The target is a carboxypeptidase-like regulatory domain-containing protein from an unclassified Pseudonocardia, and the binder is a nanobody, a single-domain antibody.

Target sequence: MTLLQDPAPTLIGRVVDDGGAPVPGAHVTVLDDDGRQVDLAEVSTDGRFAVRGIPGSPVTVLVGGIGHEPVSERLYLDGRVSHRSFRLAARRLALTREPAGRPR
Starting nanobody: EVQLVESGGGVVQPGGSLRLSCAASGSIGSIIIMAWYRQAPGKQRELVALIFMGRLIKSADSVKGRFTISRVNAKDTVYLQMNSLRPEDTALYYCYMATFSRGKKRQYWGQGTLVTVSS

Here is the predicted structure of the unmutated complex.
Amino acid sequence: MTLLQDPAPTLIGRVVDDGGAPVPGAHVTVLDDDGRQVDLAEVSTDGRFAVRGIPGSPVTVLVGGIGHEPVSERLYLDGRVSHRSFRLAARRLALTREPAGRPR
Amino acid sequence: EVQLVESGGGVVQPGGSLRLSCAASGSIGSIIIMAWYRQAPGKQRELVALIFMGRLIKSADSVKGRFTISRVNAKDTVYLQMNSLRPEDTALYYCYMATFSRGKKRQYWGQGTLVTVSS
Repeated sequence: MTLLQDPAPTLIGRVVDDGGAPVPGAHVTVLDDDGRQVDLAEVSTDGRFAVRGIPGSPVTVLVGGIGHEPVSERLYLDGRVSHRSFRLAARRLALTREPAGRPR
Repeated sequence: EVQLVESGGGVVQPGGSLRLSCAASGSIGSIIIMAWYRQAPGKQRELVALIFMGRLIKSADSVKGRFTISRVNAKDTVYLQMNSLRPEDTALYYCYMATFSRGKKRQYWGQGTLVTVSS
């Protein structure tokens, strides 16, 4: 029981690359249905994350990491702990120039 | 202290177009979210469109096909191209940016730019 007396996370899991390794500096953002940020967490060095959502409503989960294609997923969180793993594909060098916040 | 500065609002006829722009007053670092929100008189603020790390993630159904959010790569600038404007698009439009680096998150809101679509 690692979260006694603090609000418990409602979504936990891992963020990994195509090879199953942790993605350095990955982050998980939770938006409510109105697009407001509910939570944002840094993914730990072993790839684990924990975030809170709004029970009983849909959320949009955004997962990103430098050098990787971001992922988004719409989830319904019901107040119980949900487990979800996200896989981030490496950004393709030759043909895709997606804005990642880096100047040209 | 960094501030977001919107521009491009104004009065336009139905069916017209406007382009809103928003720039940070200084460098704000590793931006992960850029978005536009709007608030019409008597209504709650609503999301118009949101980019996460350069990808369009979400836009309001009421603006799909008419509004396009974009960013300039190399700059901390976000645009909202608004076409086929309708009277119900009249609102105060707010720019929003969020950064995340080394466990530190920050959120920035602009002061808003008014768009009026007269019928």

Residues are numbered sequentially along each chain. The nanobody lies across target strands and the loops beside them. From CDR2, Phe52 packs against target His27, Leu62, Val63, Gly64 and Pro70, while Arg55 hydrogen-bonds to the backbone of Pro70. From CDR1, Ile32 meets His27 and Leu40. From CDR3, Phe100 covers His27, Leu40 and Glu42. Framework Tyr37 hydrogen-bonds to the backbone of target Gly35. All of this comes from modelled structures, so every effect on binding described here is a prediction, not a measurement.

Q: The first candidate carries two edits, leucine in place of Phe52 in CDR2 and glycine in place of Arg102 in CDR3. How does it compare with the starting design?

A: The predicted effect is strongly negative, so the starting design remains the current lead. Phe52 sits among five target residues, whereas Arg102 has no steady partner. With both edits, the model gives no arrangement that can be trusted. Losing the aromatic ring may matter, but the pair cannot be separated here.

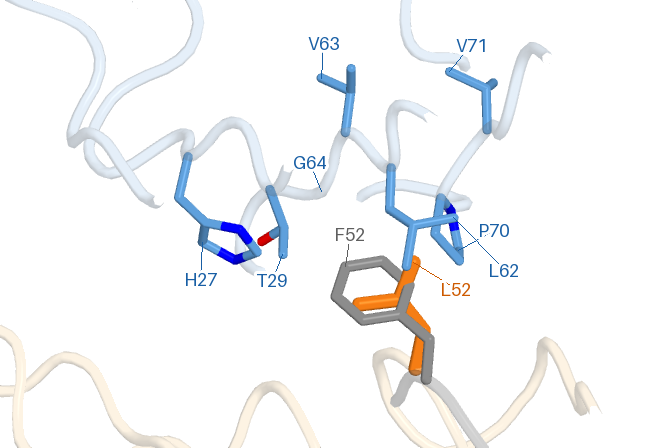
Leucine in place of Phe52, with the old side chain gray, the new one orange, and target His27, Thr29, Leu62, Val63, Gly64, Pro70 and Val71 blue. Each close-up shows one of several predicted models, with close polar atoms joined by dashes; the discussion ignores those that don't recur across predictions.

Q: What if valine is put in place of Arg55 in CDR2, and phenylalanine in place of Tyr96 in CDR3?

A: The predicted effect is positive, and both edits carry forward into the current lead. Arg55 gives up its hydrogen bond to the backbone of target Pro70, but Val55 still packs there and also reaches Arg91. A nonpolar side chain probably suits the proline. Residue 96 only grazes target Gln37 before and after, and the credit cannot be divided.

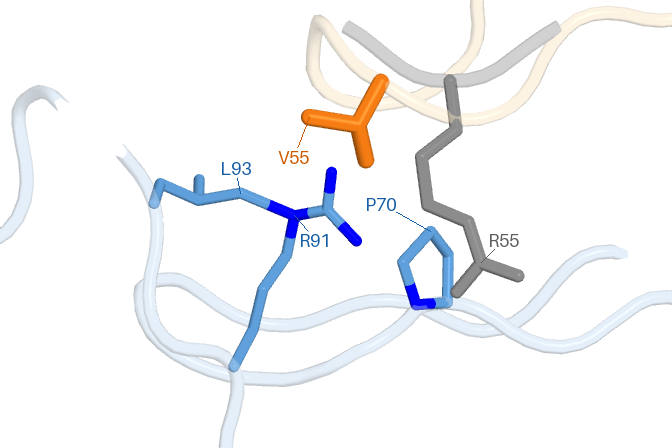
Valine in place of Arg55, with the old binder laid onto the new pose and target Pro70, Arg91 and Leu93 shown.

Q: Now consider aspartate in place of Ile32 in CDR1 together with isoleucine in place of Leu50 in CDR2. Which way does this go?

A: The predicted effect is negative, and by a wide margin; neither edit is kept. Ile32 packs on target His27 and Leu40, while Leu50 lightly touches Leu31 and Leu62. The edited complex has no dependable pose. A negative charge in place of a greasy side chain is a likely problem beside Leu40, though the second edit may contribute.

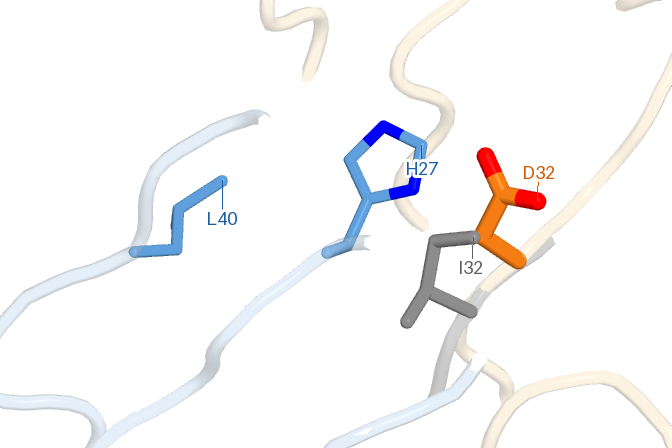
Aspartate in place of Ile32, near target His27 and Leu40.

Q: Does leucine in place of Phe96, in CDR3, change anything?

A: The predicted effect is neutral, and the current lead keeps Phe96. Both side chains make only slight contact with target Gln37. With so little contact to lose, the exchange of one nonpolar side chain for another plausibly costs little.

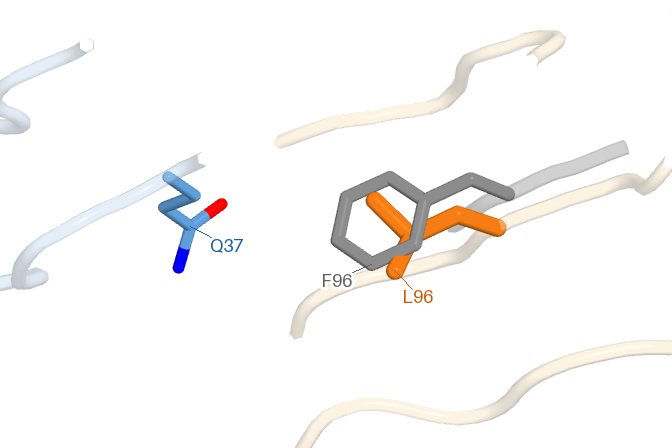
Leucine in place of Phe96, near target Gln37.

Q: How does the current lead respond to proline in place of Phe52?

A: Its predicted effect is strongly negative, and the edit is dropped. In the current lead, Phe52 packs on target Thr29, Leu62, Val63, Gly64 and Pro70. With proline, the modelled interface cannot be placed reliably. This edit stands alone, so the loss belongs to position 52; proline is smaller and has no aromatic ring to fill the same space.

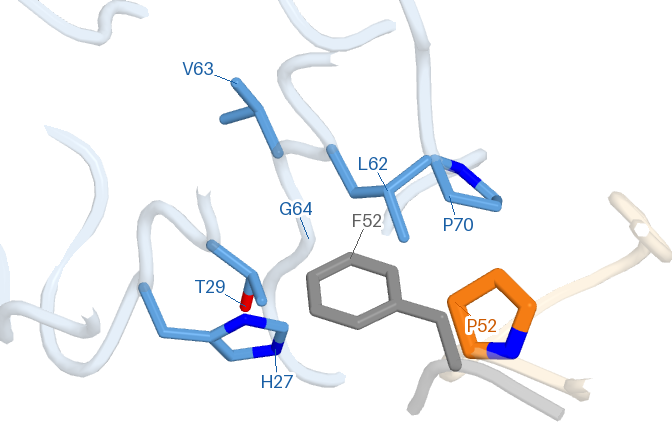
Proline in place of Phe52, with target His27, Thr29, Leu62, Val63, Gly64 and Pro70.

Q: Isoleucine in place of Phe52 keeps a larger nonpolar side chain than proline does. Is that enough?

A: No: the predicted effect is again negative and large, and Phe52 stays. The same five target neighbors lose their aromatic partner, and the model offers no convincing pose. Being nonpolar does not seem sufficient here, which suggests that the ring's size or aromatic character matters.

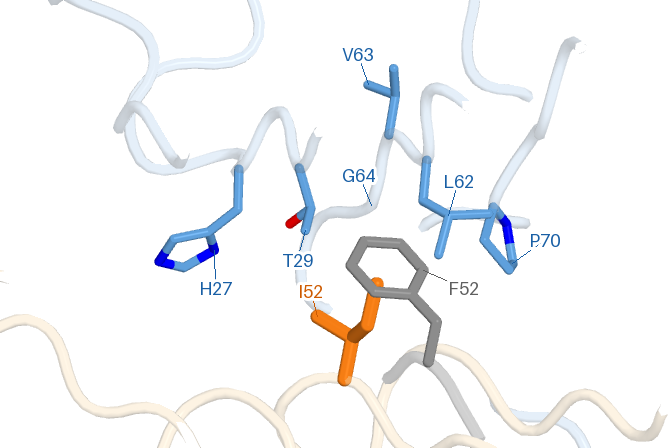
Isoleucine in place of Phe52, with target His27, Thr29, Leu62, Val63, Gly64 and Pro70.

Q: Suppose valine goes in place of Phe52 and leucine in place of Lys58, both in CDR2. What follows?

A: A large negative predicted effect follows, and the current lead is unchanged. Phe52 has its usual five contacts; Lys58 packs on target Thr60 and hydrogen-bonds to Ser72. Leucine cannot make that side-chain hydrogen bond, and valine is much smaller than phenylalanine. Either loss could contribute to the unreliable pose.

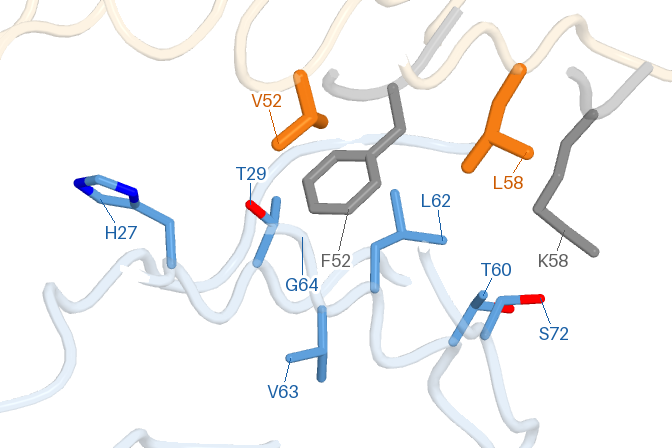
Valine in place of Phe52 and leucine in place of Lys58, with target His27, Thr29, Thr60, Leu62, Val63, Gly64 and Ser72.

Q: What does the model make of threonine in place of Ile32 in CDR1 and glutamine in place of Leu56 in CDR2?

A: The predicted effect is strongly negative, so neither edit is adopted. Ile32 rests on target His27 and Leu40, and Leu56 on Pro70 and Val71. Both edits put polar groups where nonpolar ones had been, a plausible reason for losing a credible pose, but their separate shares are unknown.

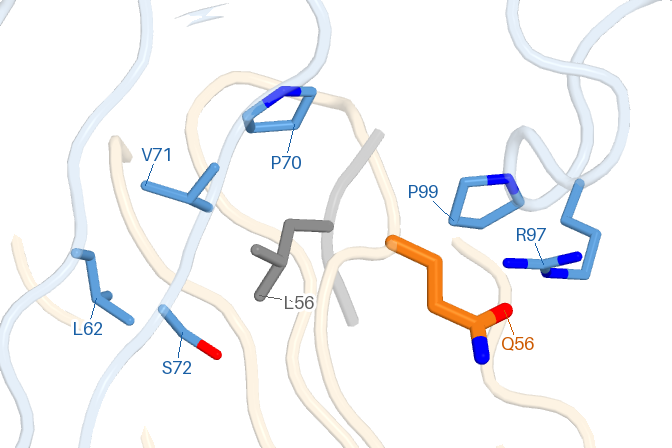
Glutamine in place of Leu56, with target Leu62, Pro70, Val71, Ser72, Arg97 and Pro99.

Q: Glycine in place of Arg102, in CDR3, now appears by itself. What does it do?

A: The predicted effect is positive, and Gly102 joins the current lead. Neither arginine nor glycine holds a steady contact with the target, so the contacts do not explain the gain. The result does suggest that this edit was not what sank the first candidate, although the background has since changed.

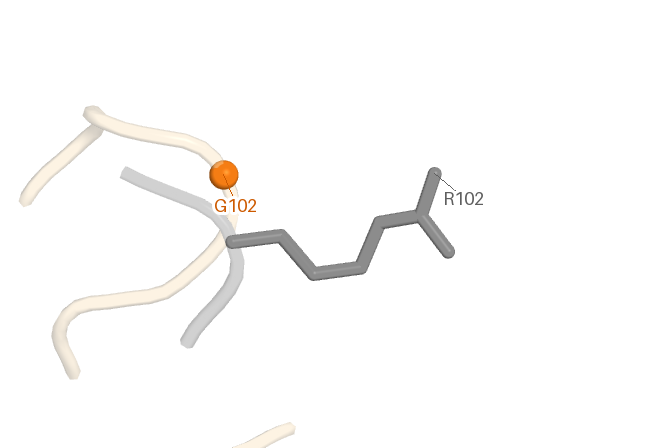
Glycine in place of Arg102, with no target residue close enough to be drawn.

Q: Next come histidine in place of Ala98 and arginine in place of Lys104, both in CDR3. Better, worse or level?

A: Better: the predicted effect is positive, and both edits are carried forward. Ala98 only brushes target Gln37 and Leu40; His98 packs on both and hydrogen-bonds to Gln37. Phe96 now packs on Gln37 too. A larger, polar ring probably suits this spot. Residue 104 has no steady target contact in either form, so its share stays open.

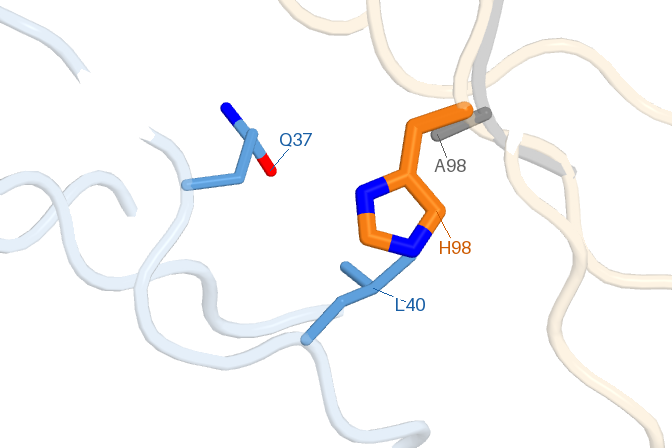
Histidine in place of Ala98, near target Gln37 and Leu40.

Q: Leucine in place of Ile32 is a gentle exchange; glycine in place of Leu56 is a drastic one. What happens when they come together?

A: The predicted effect is negative and large, leaving the current lead as it was. Ile32 packs on target His27 and Leu40, and Leu56 on Pro70. The combined candidate has no pose worth relying on. Glycine removes the whole side chain at 56, a likely cost, but the pairing leaves the blame shared.

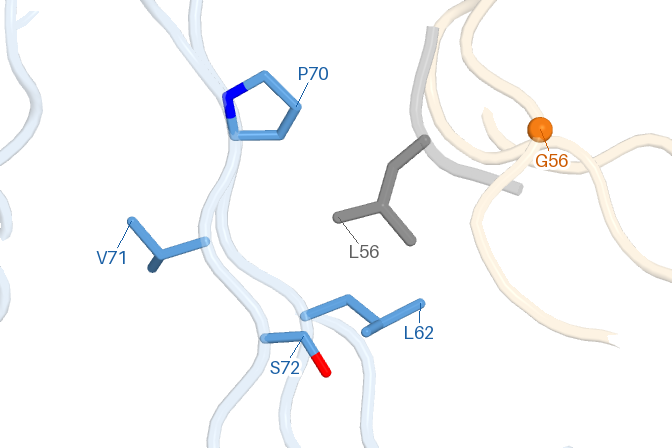
Glycine in place of Leu56, laid onto the earlier design's pose, with target Leu62, Pro70, Val71 and Ser72.

Q: Tyrosine in place of Phe52 keeps the ring and adds a hydroxyl. Does position 52 accept it?

A: The predicted effect is strongly negative, and Phe52 remains. Yet Tyr52 still packs on target Leu62, Val63, Gly64 and Pro70, and gains hydrogen bonds to His27 and the backbone of Gly64. Elsewhere, Lys105 loses its salt bridge with target Asp39, and Phe96 its packing on Gln37. The extra polar group may fit poorly in a largely nonpolar setting, so more hydrogen bonds need not mean a better candidate.

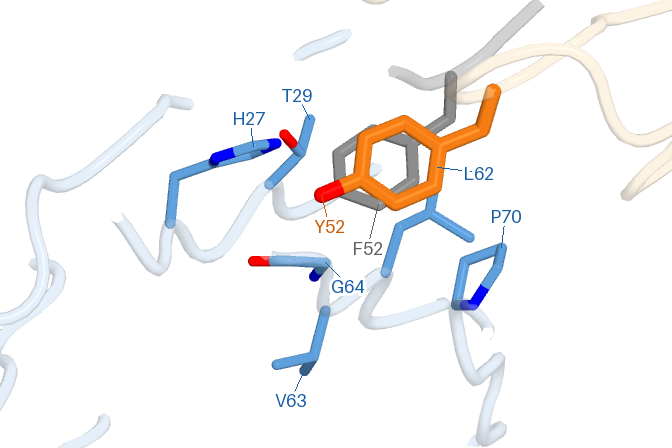
Tyrosine in place of Phe52, with target His27, Thr29, Leu62, Val63, Gly64 and Pro70.

Q: Might tyrosine in place of Phe52 fare differently alongside methionine in place of Phe96?

A: It does not; the predicted effect is negative by a wide margin, and neither edit is retained. Tyr52 again hydrogen-bonds to target His27 and Gly64, but the binder shifts. Met96 leaves Gln37 and just touches Gly35, while Leu56 no longer packs on Pro70. Since tyrosine alone is already strongly negative, it probably accounts for much of this; methionine's part is unclear.

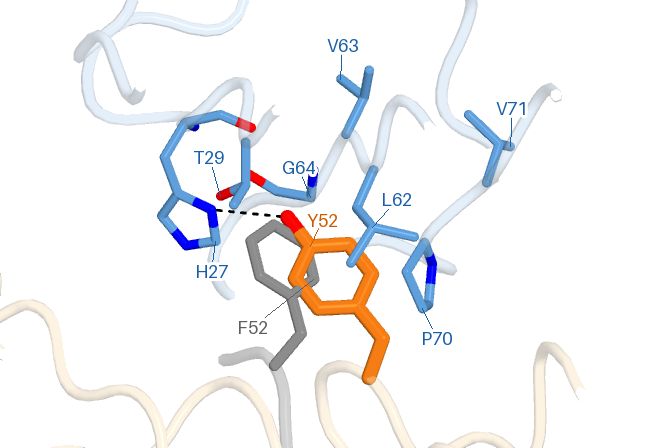
Tyrosine in place of Phe52, with target His27, Thr29, Leu62, Val63, Gly64, Pro70 and Val71.

Q: In CDR3, what comes of valine in place of His98 plus serine in place of Phe100?

A: A strongly negative predicted effect, so the current lead holds. His98 loses its hydrogen bond to target Gln37, and Val98 only skims Gln37 and Leu40. Phe100 packs on His27, Leu40, Ala41 and Glu42, whereas Ser100 barely reaches His27. The Lys105 salt bridge with Asp39 also goes. Small side chains probably leave this surface poorly covered, but the two edits are not separated.

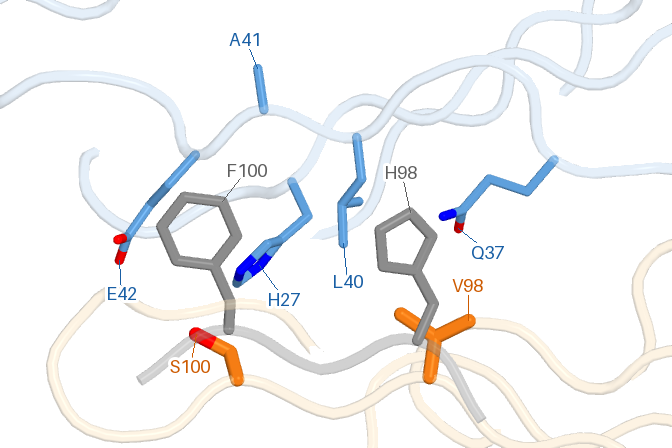
Serine in place of Phe100 and valine in place of His98, with target His27, Gln37, Leu40, Ala41 and Glu42.

Q: Leucine in place of Phe52 returns, this time with lysine in place of Thr99 in CDR3. Does the new company help?

A: The predicted effect is negative once more, and large; both edits are set aside. Phe52 gives up its five-residue contact, while Thr99 had only a faint touch on target Leu40. The pose cannot be trusted. Loss of the aromatic ring is the likelier cause, though lysine's charge near Leu40 could also hurt.

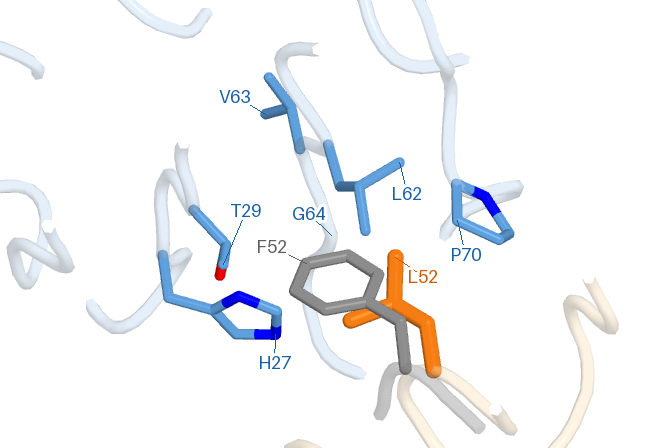
Leucine in place of Phe52, with target His27, Thr29, Leu62, Val63, Gly64 and Pro70.

Q: And proline in place of Phe52 with leucine in place of Phe100?

A: The predicted effect is strongly negative, and neither edit is kept. Both phenylalanines pack broadly on the target, and the model finds no secure arrangement without them. Proline at 52 is strongly negative alone, so it probably weighs heavily here; what leucine does at 100 remains unknown.

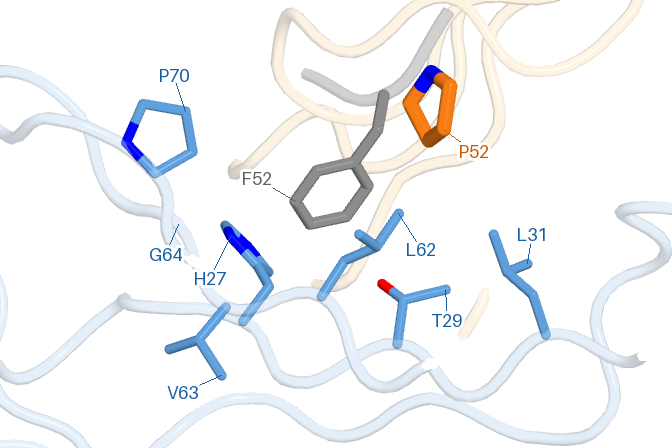
Proline in place of Phe52, with target His27, Thr29, Leu31, Leu62, Val63, Gly64 and Pro70.

The overall best is therefore the lead carrying Val55, Phe96, Gly102, His98 and Arg104. Its predicted effect relative to the starting design is positive and large, though confidence in the modelled interface is only moderate.

Final nanobody: EVQLVESGGGVVQPGGSLRLSCAASGSIGSIIIMAWYRQAPGKQRELVALIFMGVLIKSADSVKGRFTISRVNAKDTVYLQMNSLRPEDTALYYCFMHTFSGGRKRQYWGQGTLVTVSS

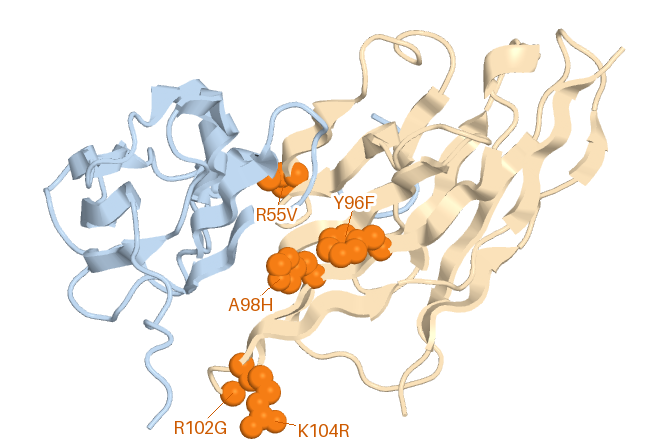
The whole final complex, with the target pale blue, the binder pale orange, and side chains that differ from the start shown as orange spheres.

What does this target want from a binder? Above all, the predictions favor phenylalanine at position 52, against target Thr29, Leu62, Val63, Gly64 and Pro70. Proline, isoleucine and tyrosine each fail there alone, and leucine and valine fail in combinations, so both smaller side chains and an added hydroxyl are best avoided. Beside it, valine at 55 suits Pro70 and Arg91, though its gain came with another edit. Nonpolar side chains at 32 and 56 look sensible against Leu40 and Pro70, but every test there was paired, and even leucine at 32 appeared in a failing pair. Lys58 is worth keeping for its hydrogen bond to Ser72, with the same caution.

In CDR3, the predictions favor histidine at 98, facing Gln37 and Leu40, and a broad aromatic at 100, over His27, Leu40, Ala41 and Glu42; neither is isolated. Position 96 is more forgiving, since leucine matched phenylalanine there. Lys105 pairs with Asp39 in the final model but was never varied. Glycine at 102 helps for reasons the contacts do not show, a reminder that contacts alone do not settle a prediction.